# A helical minibinder against an ascidian glutathione peroxidase

This site on glutathione peroxidase from Ascidiacea poses a problem of mixed chemistry. Tryptophan and tyrosine rings lie beside a loop of mostly small residues, with amides and carboxylates nearby. A binder has to cover the nonpolar surface while compensating any polar group that it cuts off from water.

Target sequence: MAREVLRVLVLLAPLFGVFSENKHNGFYDYNVKTFDGETVSLKKYIGKVSLVVNVASECGYTDEHYKELTALQNELVQKEQPFTVLAFPCNQFGEQEPHDNHYIQEFASSEYKASFPIFAKIDVRDRDAHPAYEFLRRSTGQEPQWNFWKYLLDGSGNVINEWGPSISVSQVKDEILKAIQKLKNTHAEL

Starting binder, 64 residues: MKLSKKERRKVLEEMLKIIRPIIQELFEKEQEAKKNGDEEAAREYKRQYSEYQKIYISISRLLQ

Co-folded model of the target and the binder:
């Protein structure tokens, strides 16, 4: 009995080990959909510090965050820094993102001149959370609690820090710049 | 001691006004601790304002 159970567990371990050891060693190992429904790999962001944010168009935090995310993106990209915002619309918090993906793109572009990637709307918490957000939950021990939950990732897609909506983008900018500098120092040493 | 809907809303709004400055002060303390190299204090301040942020969000949901 115990010996046969152990043999079954050992034989099953490679199957669960494949899922447990998964090919996803960081956030950038996942695929997501663009607002047009095209599947794209996040591997294109390897080598960049990213700020991953779940967004909503009808939240009290929307105006401040979109303005500051846009300003940050424009500044750092114009300075050719290895950085990007990665935005994921989500309707799970107060149903404050009820619109379709095309509306969300147009809203962000026309109201805020957002220049950062905004992907297709996903779930970011609970059973149906996108696998990329499940990675963020596993990395930090918690999932997003509201709109505009921010995760700071290093160049390999590992989580450095996280903040809720009450902490603004401008308040965490110095930590973002520090992560970028650390990445650049690592590259210079290679 | 049953409060009206309007009175309950006012109480919840006052709670948010009390909690928000606490979150901001603890965030500033975390930043100062990091600047001073006190990583243990920084982790504790972040833990504290993270708990207050959960409370803030919960109260905000009751006002929605």
């Amino acid at each position: 009995m115990a010996r046969e159970v152990l043999r079954v567990l050992v034989l099953l371990a490679p199957l669960f080990g494949v899922f447990s050891e998964n090919k996803h060693n960081g956030f950038y190992d996942y695929n997501v959909k663009t607002f047009d429904g095209e599947t794209v790999s996040l591997k294109k962001y390897i080598g960049k510090v990213s700020l991953v944010v779940n967004v909503a168009s009808e939240c009290g935090y929307t105006d401040e965050h979109y303005k500051e995310l846009t300003a940050l993106q424009n500044e750092l990209v114009q300075k050719e820094q290895p950085f990007t915002v990665l935005a994921f619309p989500c309707n799970q918090f107060g149903e404050q993102e009820p619109h379709d993906n095309h509306y969300i793109q147009e809203f962000a572009s026309s109201e805020y001149k957002a220049s950062f990637p905004i992907f297709a709307k996903i779930d970011v918490r609970d059973r149906d959370a996108h696998p990329a957000y499940e990675f963020l939950r596993r990395s930090t021990g918690q999932e997003p609690q509201w709109n505009f939950w921010k995760y700071l990732l290093d160049g390999s897609g590992n989580v450095i820090n996280e903040w809720g909506p009450s902490i603004s983008v401008s308040q965490v900018k110095d930590e973002i710049l520090k992560a970028i500098q650390k990445l650049k120092n690592t590259h210079a040493e290679l | 001691m049953k409060l009206s809907k309007k009175e309950r809303r006012k109480v919840l709004e006052e709670m948010l006004k009390i909690i928000r400055p606490i979150i901001q002060e603890l965030f500033e303390k975390e930043q100062e601790a990091k600047k001073n190299g006190d990583e243990e204090a920084a982790r504790e301040y972040k833990r504290q304002y993270s708990e207050y942020q959960k409370i803030y969000i919960s109260i905000s949901r009751l006002l929605q």

All structures and changes in binding described here come from computational prediction, with no laboratory measurement behind them.

The starting binder meets the target with two helices. On helix 1, Q24 hydrogen-bonds to target Q171 and the backbone of S166, F27 rests against target I167, Q171 and V172, and K34 forms a salt bridge with target E175. On helix 2, K46 hydrogen-bonds to target N161 and the backbone of E162, Q53 lies against target G164, and I57 covers target Q145, W146, W149 and P165. Binder R61 leans on target W146 and bonds to the backbone of Q145, close to the like charge of target R125.

Each trial modifies the reference, meaning the best design so far, and is compared with it.

## The rim, from target E175 to Y61

Trial 1 makes the substitution Q31Y on helix 1, where the glutamine only grazes target E175. The change is predicted to be damaging. The variant cannot be placed on the target with confidence, and the faint original contact does not explain why.

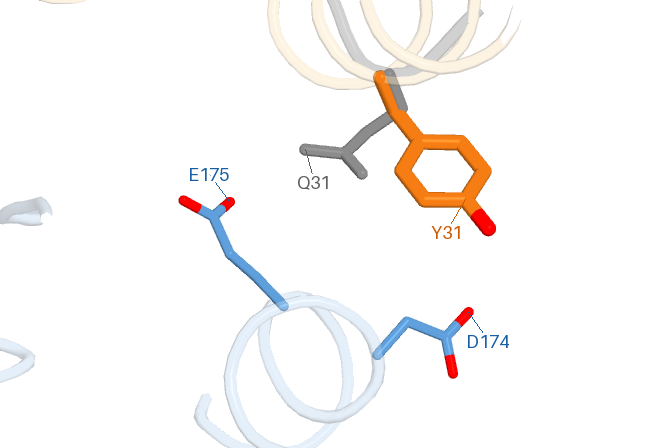
Q31Y near target D174 and E175, with the variant overlaid on the reference pose; in close-ups the old side chain is gray, the new one orange and target residues blue. The close-ups each come from a single predicted structure, whose polar contacts are dashed; a bond that most other predictions lack is treated as absent in the text.

On helix 2, binder Y56 lightly brushes target Y61 and S166. Trial 2 tests Y56V, and the prediction is that it is damaging. No reliable binding pose emerges. Valine is short, branched at its beta carbon and a modest helix former, so it may give up reach while offering nothing to the nearby hydroxyls.

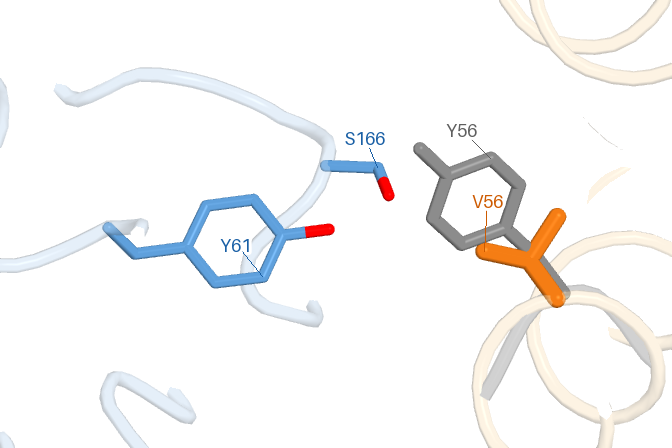
Y56V overlaid on the reference pose, beside target Y61 and S166.

Trial 3, K34Y, replaces the helix 1 lysine that pairs with target E175. This is predicted to be damaging, and the variant's position on the target is uncertain. Tyrosine cannot supply a positive charge, which makes loss of the salt bridge a plausible cause.

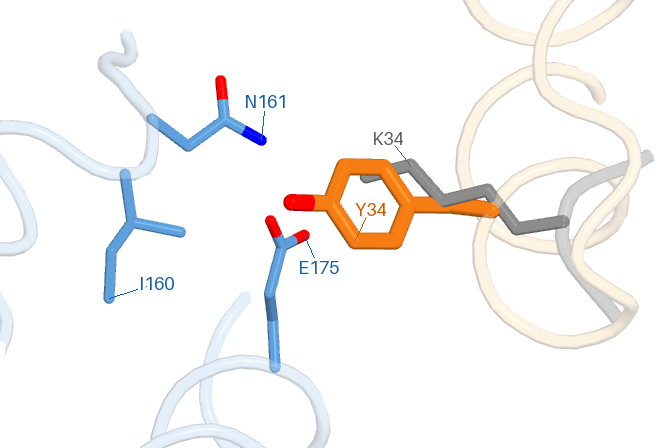
K34Y overlaid on the reference pose, near target I160, N161 and E175.

Trial 4 returns to the binder tyrosine that skims target Y61 and S166, this time with Y56E. The substitution is predicted to be advantageous and enters the reference. E56 hydrogen-bonds to both target residues, although binder R61 loses its bond to the backbone of target Q145. A carboxylate is a good acceptor for hydroxyl groups, and it probably turns a loose approach into a specific interaction.

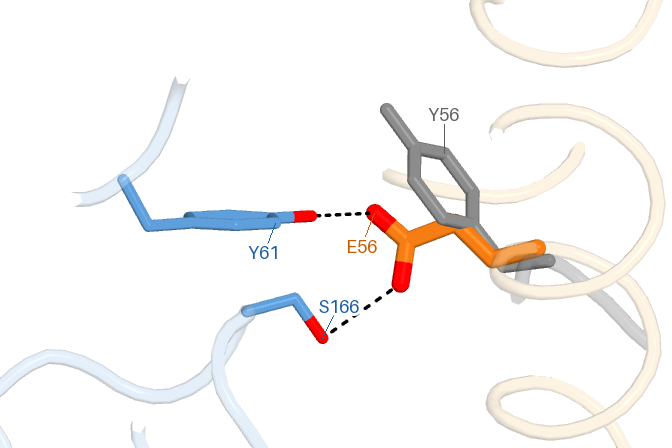
Y56E with target Y61 and S166.

## In and around the loops at target Q145 and S166

Binder K54, on helix 2, lies against target Q145, and trial 5 makes K54Q. It is predicted to be tolerated, with no appreciable change, so the reference keeps lysine. The glutamine hardly reaches Q145, suggesting that this contact contributes little.

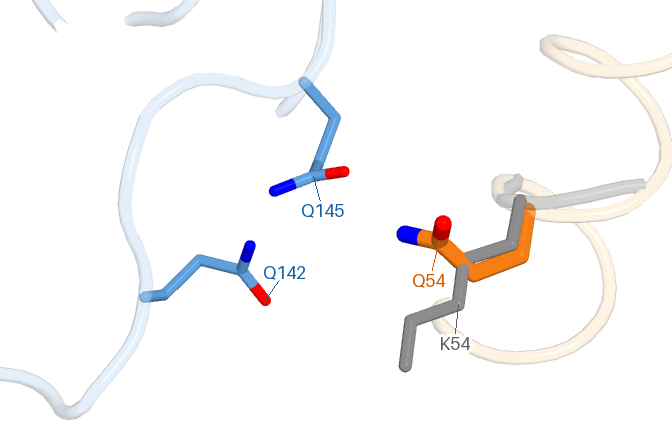
K54Q beside target Q142 and Q145.

In trial 6, Q24L replaces the helix 1 amide that bonds to target Q171 and the backbone of S166. The predicted effect is damaging. Leucine makes only glancing contact with target S166, I167 and Q171. It is similar in size to glutamine but has no hydrogen-bonding group, so the position appears to depend on polar chemistry.

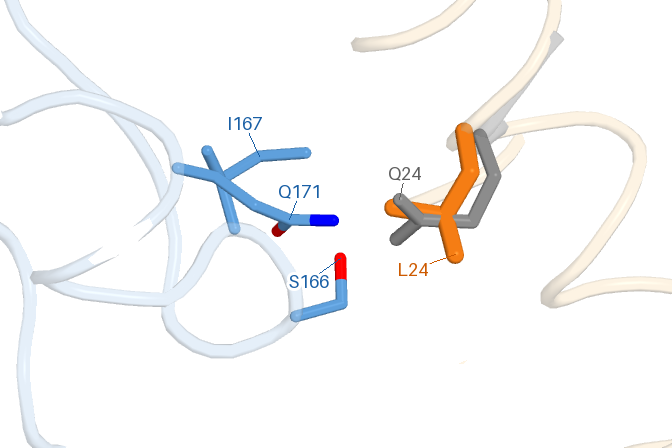
Q24L facing target S166, I167 and Q171.

Trial 7 makes R20K on helix 1, where the arginine just reaches target Y61. The exchange is predicted to be neutral and is not retained. Lysine has no persistent target contact, while elsewhere binder Y49 settles against target I167. Keeping the charge at such a peripheral position probably leaves little to gain or lose.

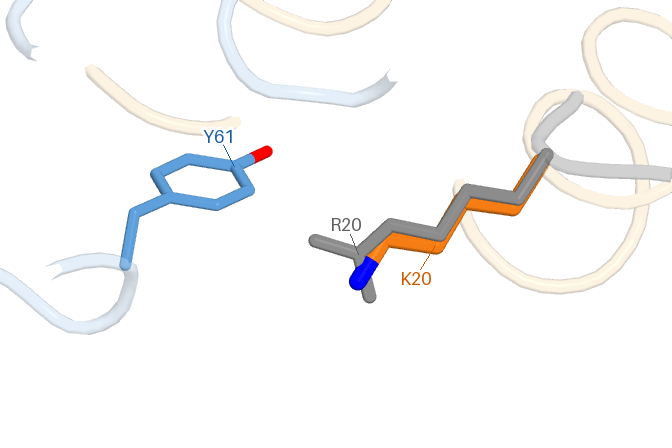
R20K near target Y61.

In the current reference, Q53 on binder helix 2 hydrogen-bonds to target S166. Trial 8 introduces Q53E, which is predicted to be strongly advantageous and is carried forward with E56. The glutamate fits against target G164 and S166 and bonds to both the backbone and the side chain of the serine. Binder I23 gains contact with target S166 and binder Y49 with target I167, while binder F27 loses touch with target V172.

Glutamate has nearly the shape of glutamine, but both of its terminal atoms are acceptors. It can therefore engage a backbone NH and a hydroxyl together, which likely helps seat both helices on the loop.

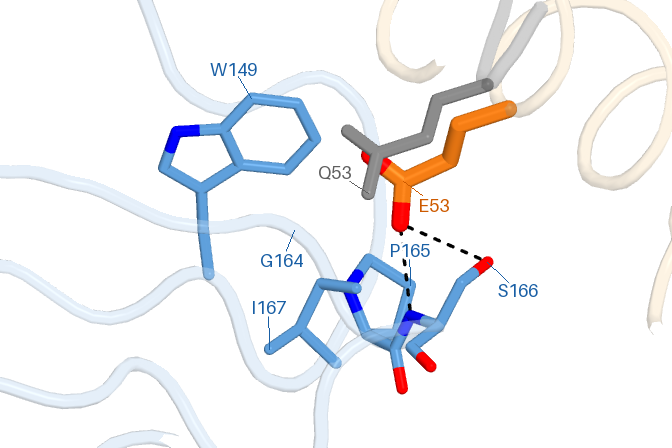
Q53E with target W149 and the loop from G164 to I167.

Trial 9, F27A, removes the helix 1 ring that covers target I167 and Q171. The truncation is predicted to be damaging. Alanine scarcely reaches either residue, so the likely cost is the nonpolar surface that phenylalanine buries.

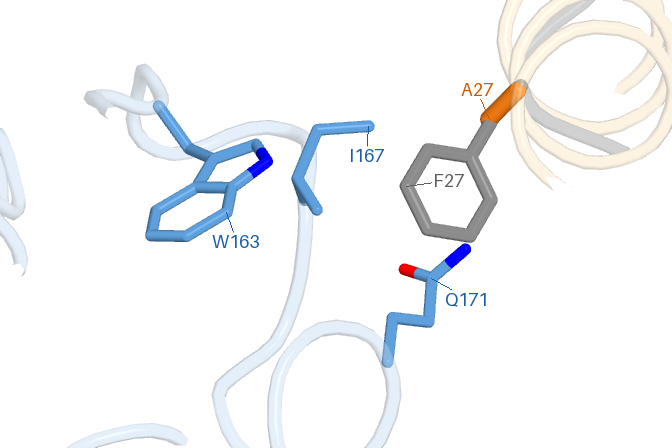
F27A beside target W163, I167 and Q171.

With E53D, trial 10 shortens the binder glutamate that lies on target G164 and grips S166. The result is predicted to be severely damaging. Aspartate still bonds to the serine side chain but loses the backbone bond and the close packing, and binder E56 also loses its bond to S166. Because the charge is unchanged, reach is the likely issue: one methylene fewer seems to leave the carboxylate short of the backbone.

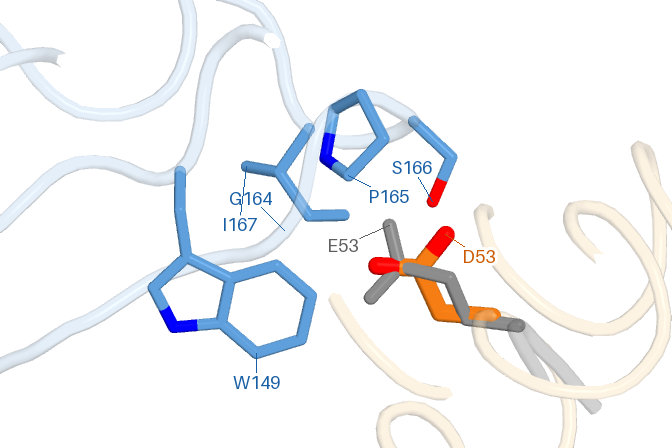
E53D with target W149, G164, P165, S166 and I167.

## Across the face, from target N161 to W146

Trial 11 combines K46I/K54F on helix 2. K46 bonds to target N161 and the backbone of E162, whereas K54 now only brushes target Q145. Together the substitutions are predicted to be highly damaging. Neither hydrophobic replacement keeps a steady contact with the target. Loss of the K46 bonds is the more likely cause, since position 54 accepts glutamine, but phenylalanine there is not tested alone and may share the blame.

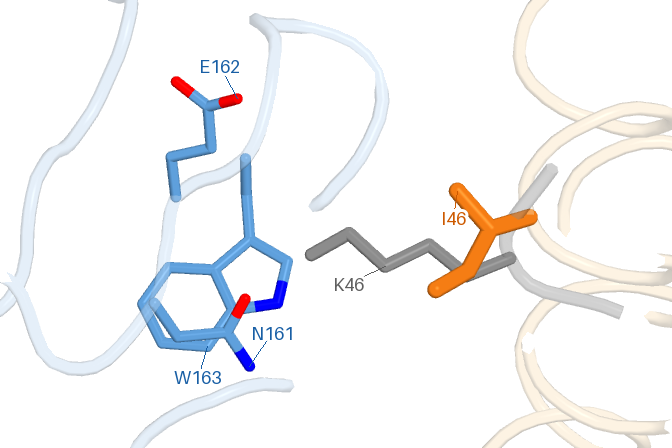
K46I near target N161, E162 and W163.

Trial 12, F27Y/E53R, alters both the binder ring over target I167 and Q171 and the binder carboxylate at target G164 and S166. This pair is predicted to be very damaging, and no dependable pose is found. Arginine puts a longer, positively charged donor where an acceptor meets the loop, which could account for the result. This trial alone cannot separate that effect from the tyrosine's.

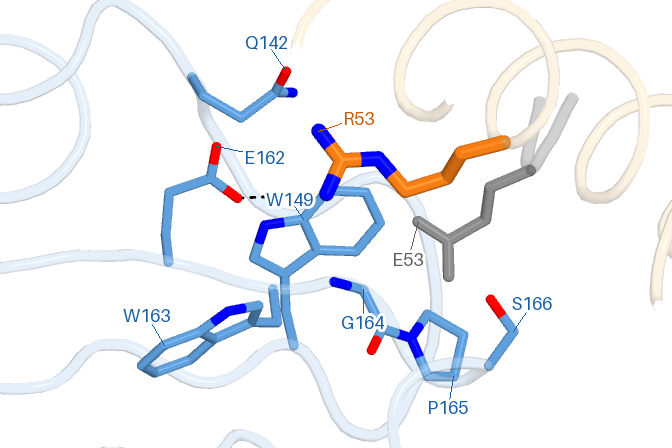
E53R with nearby target residues, including W149, E162, G164 and S166.

Near the end of helix 2, binder S60 makes slight contact with target Y61. Trial 13 tries S60T, which is predicted to be tolerated without benefit, and serine stays. Threonine rests against target W146, but the added methyl group apparently buries too little to matter.

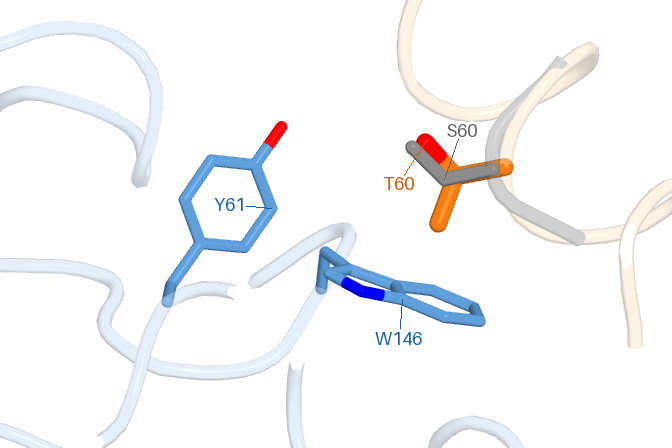
S60T with target Y61 and W146.

Trial 14 applies K34Y/E56S to the binder lysine paired with target E175 and the binder glutamate bonded to target Y61 and S166. The combination is predicted to be damaging. Y34 finds no lasting partner, and S56 only skims S166. K34Y is already unfavorable alone in trial 3, so the serine's share is unknown, although it looks too short to replace the glutamate's bonds.

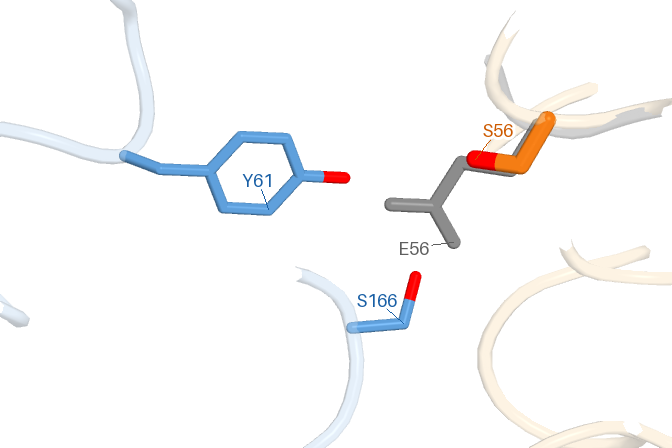
E56S beside target Y61 and S166.

In trial 15, R20K/S60V changes a binder arginine that now has no stable target contact and the serine at the edge of target Y61. The pair is predicted to be advantageous, and both substitutions join the reference. V60 nestles against target Y61 and W146, and K20 lightly touches Y61. Binder E56 gives up its bond to target S166 but keeps the one to Y61.

R20K alone is neutral in an earlier reference, which points to valine as the likelier contributor without excluding a joint effect. Valine resembles threonine with a methyl in place of the hydroxyl, and that fully nonpolar surface may suit the aromatic rings better.

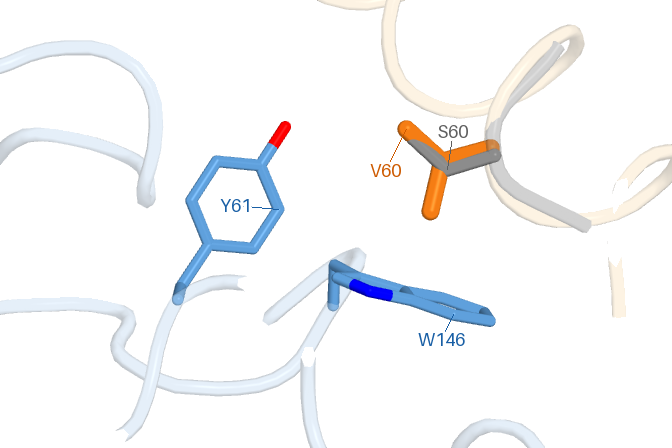
S60V with target Y61 and W146.

## The target S166 loop and its flanking residues

Trial 16 tests F27Y by itself, at the binder ring lying on target I167 and Q171. It is predicted to be tolerated, with essentially no change, and the reference keeps phenylalanine. Tyrosine preserves the packing and adds a hydrogen bond to the backbone of Q171, which may only repay the cost of taking its hydroxyl out of water. This result also implicates E53R as the main problem in trial 12.

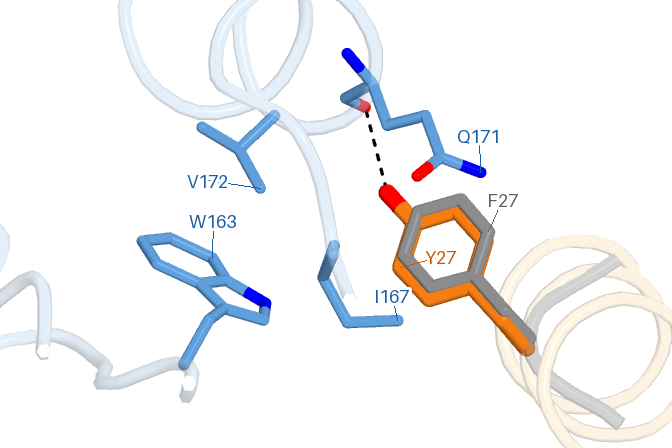
F27Y among target W163, I167, Q171 and V172.

Trial 17 makes E53M/I57L on helix 2, where E53 holds the target loop at G164 and S166 and I57 contacts target Q145, W146 and P165. The predicted effect is strongly damaging. Methionine lies against target W149 and G164 without bonding to S166, and leucine keeps Q145 and W146 but loses P165. Binder I23 also comes away from S166.

Bonds return between binder E56 and target S166, and between binder R61 and the target Q145 backbone, but they do not compensate. Loss of the carboxylate would fit the other results at position 53, though the leucine's effect is not isolated.

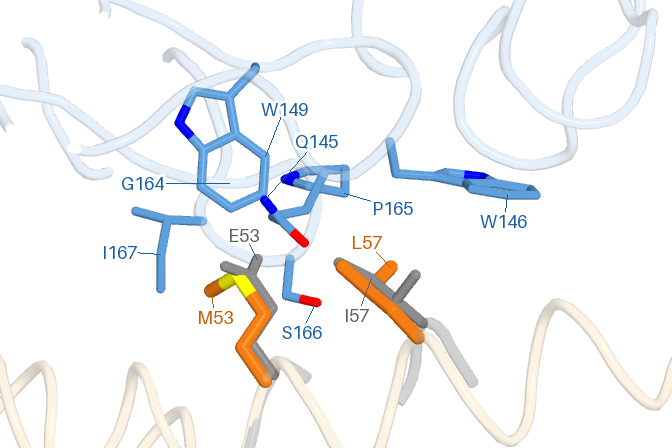
E53M/I57L with target Q145, W146, W149 and the loop from G164 to I167.

Trial 18, E56Y, puts the starting tyrosine back in place of the binder glutamate bonded to target Y61. The reversal is predicted to be damaging. Tyrosine again makes only marginal contact with target Y61 and S166. Since E56 has no bond to S166 in this reference, its bond to Y61 appears valuable in its own right.

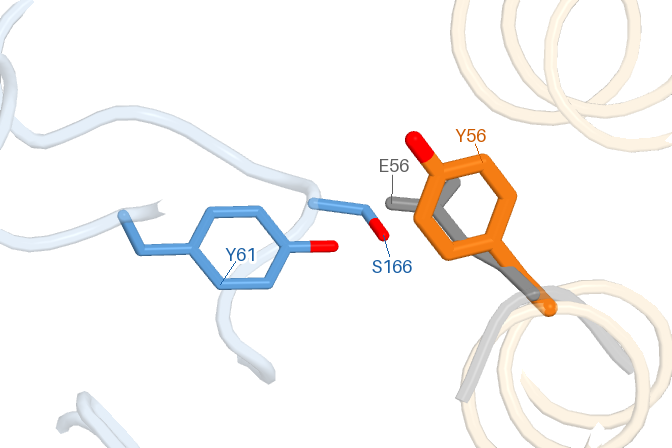
E56Y beside target Y61 and S166.

## The interface as a whole

The best design is the reference from trial 15, which carries R20K/Q53E/Y56E/S60V. Relative to the start, this set is predicted to be strongly advantageous, and the interface is modelled with confidence.

Final sequence: MKLSKKERRKVLEEMLKIIKPIIQELFEKEQEAKKNGDEEAAREYKRQYSEYEKIEISIVRLLQ

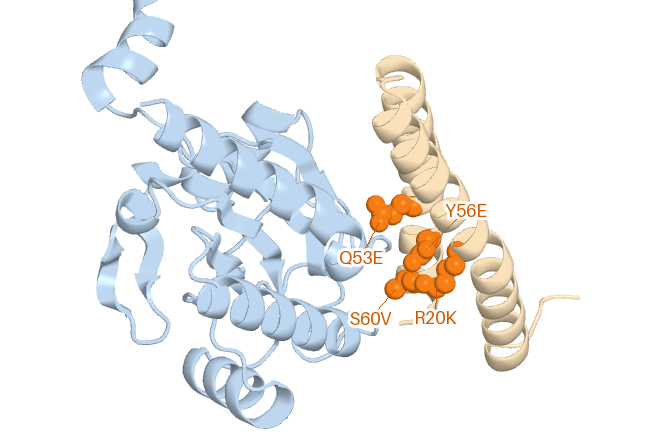
The final complex, with the target pale blue, the binder pale orange and the side chains changed by R20K/Q53E/Y56E/S60V as orange spheres.

Above all, the predictions favor a glutamate at binder position 53, long enough to accept hydrogen bonds from both the backbone and the hydroxyl of target S166. Glutamine and aspartate fall well short of it, as do the paired variants containing arginine or methionine. Around it they favor another glutamate at 56 for target Y61, a hydrogen-bonding glutamine at 24 for target S166 and Q171, and an aromatic ring at 27, either phenylalanine or tyrosine, over target I167 and Q171.

Toward target W146, the favored design has branched nonpolar residues, I57 and V60. On the other flank it keeps K34 for target E175 and K46 for the target strand at N161 and E162. The evidence for K46, I57 and V60 comes from paired substitutions and is less certain. Binder positions 20 and 54 accept the mild polar exchanges tried.

The predictions argue against shortening either glutamate, removing the ring at 27, placing tyrosine at 31 or 34, and trading a bonded polar side chain for a hydrophobic one. They favor nonpolar surface where it meets the target's rings and aliphatic groups, and polar side chains whose length and chemistry match a specific partner.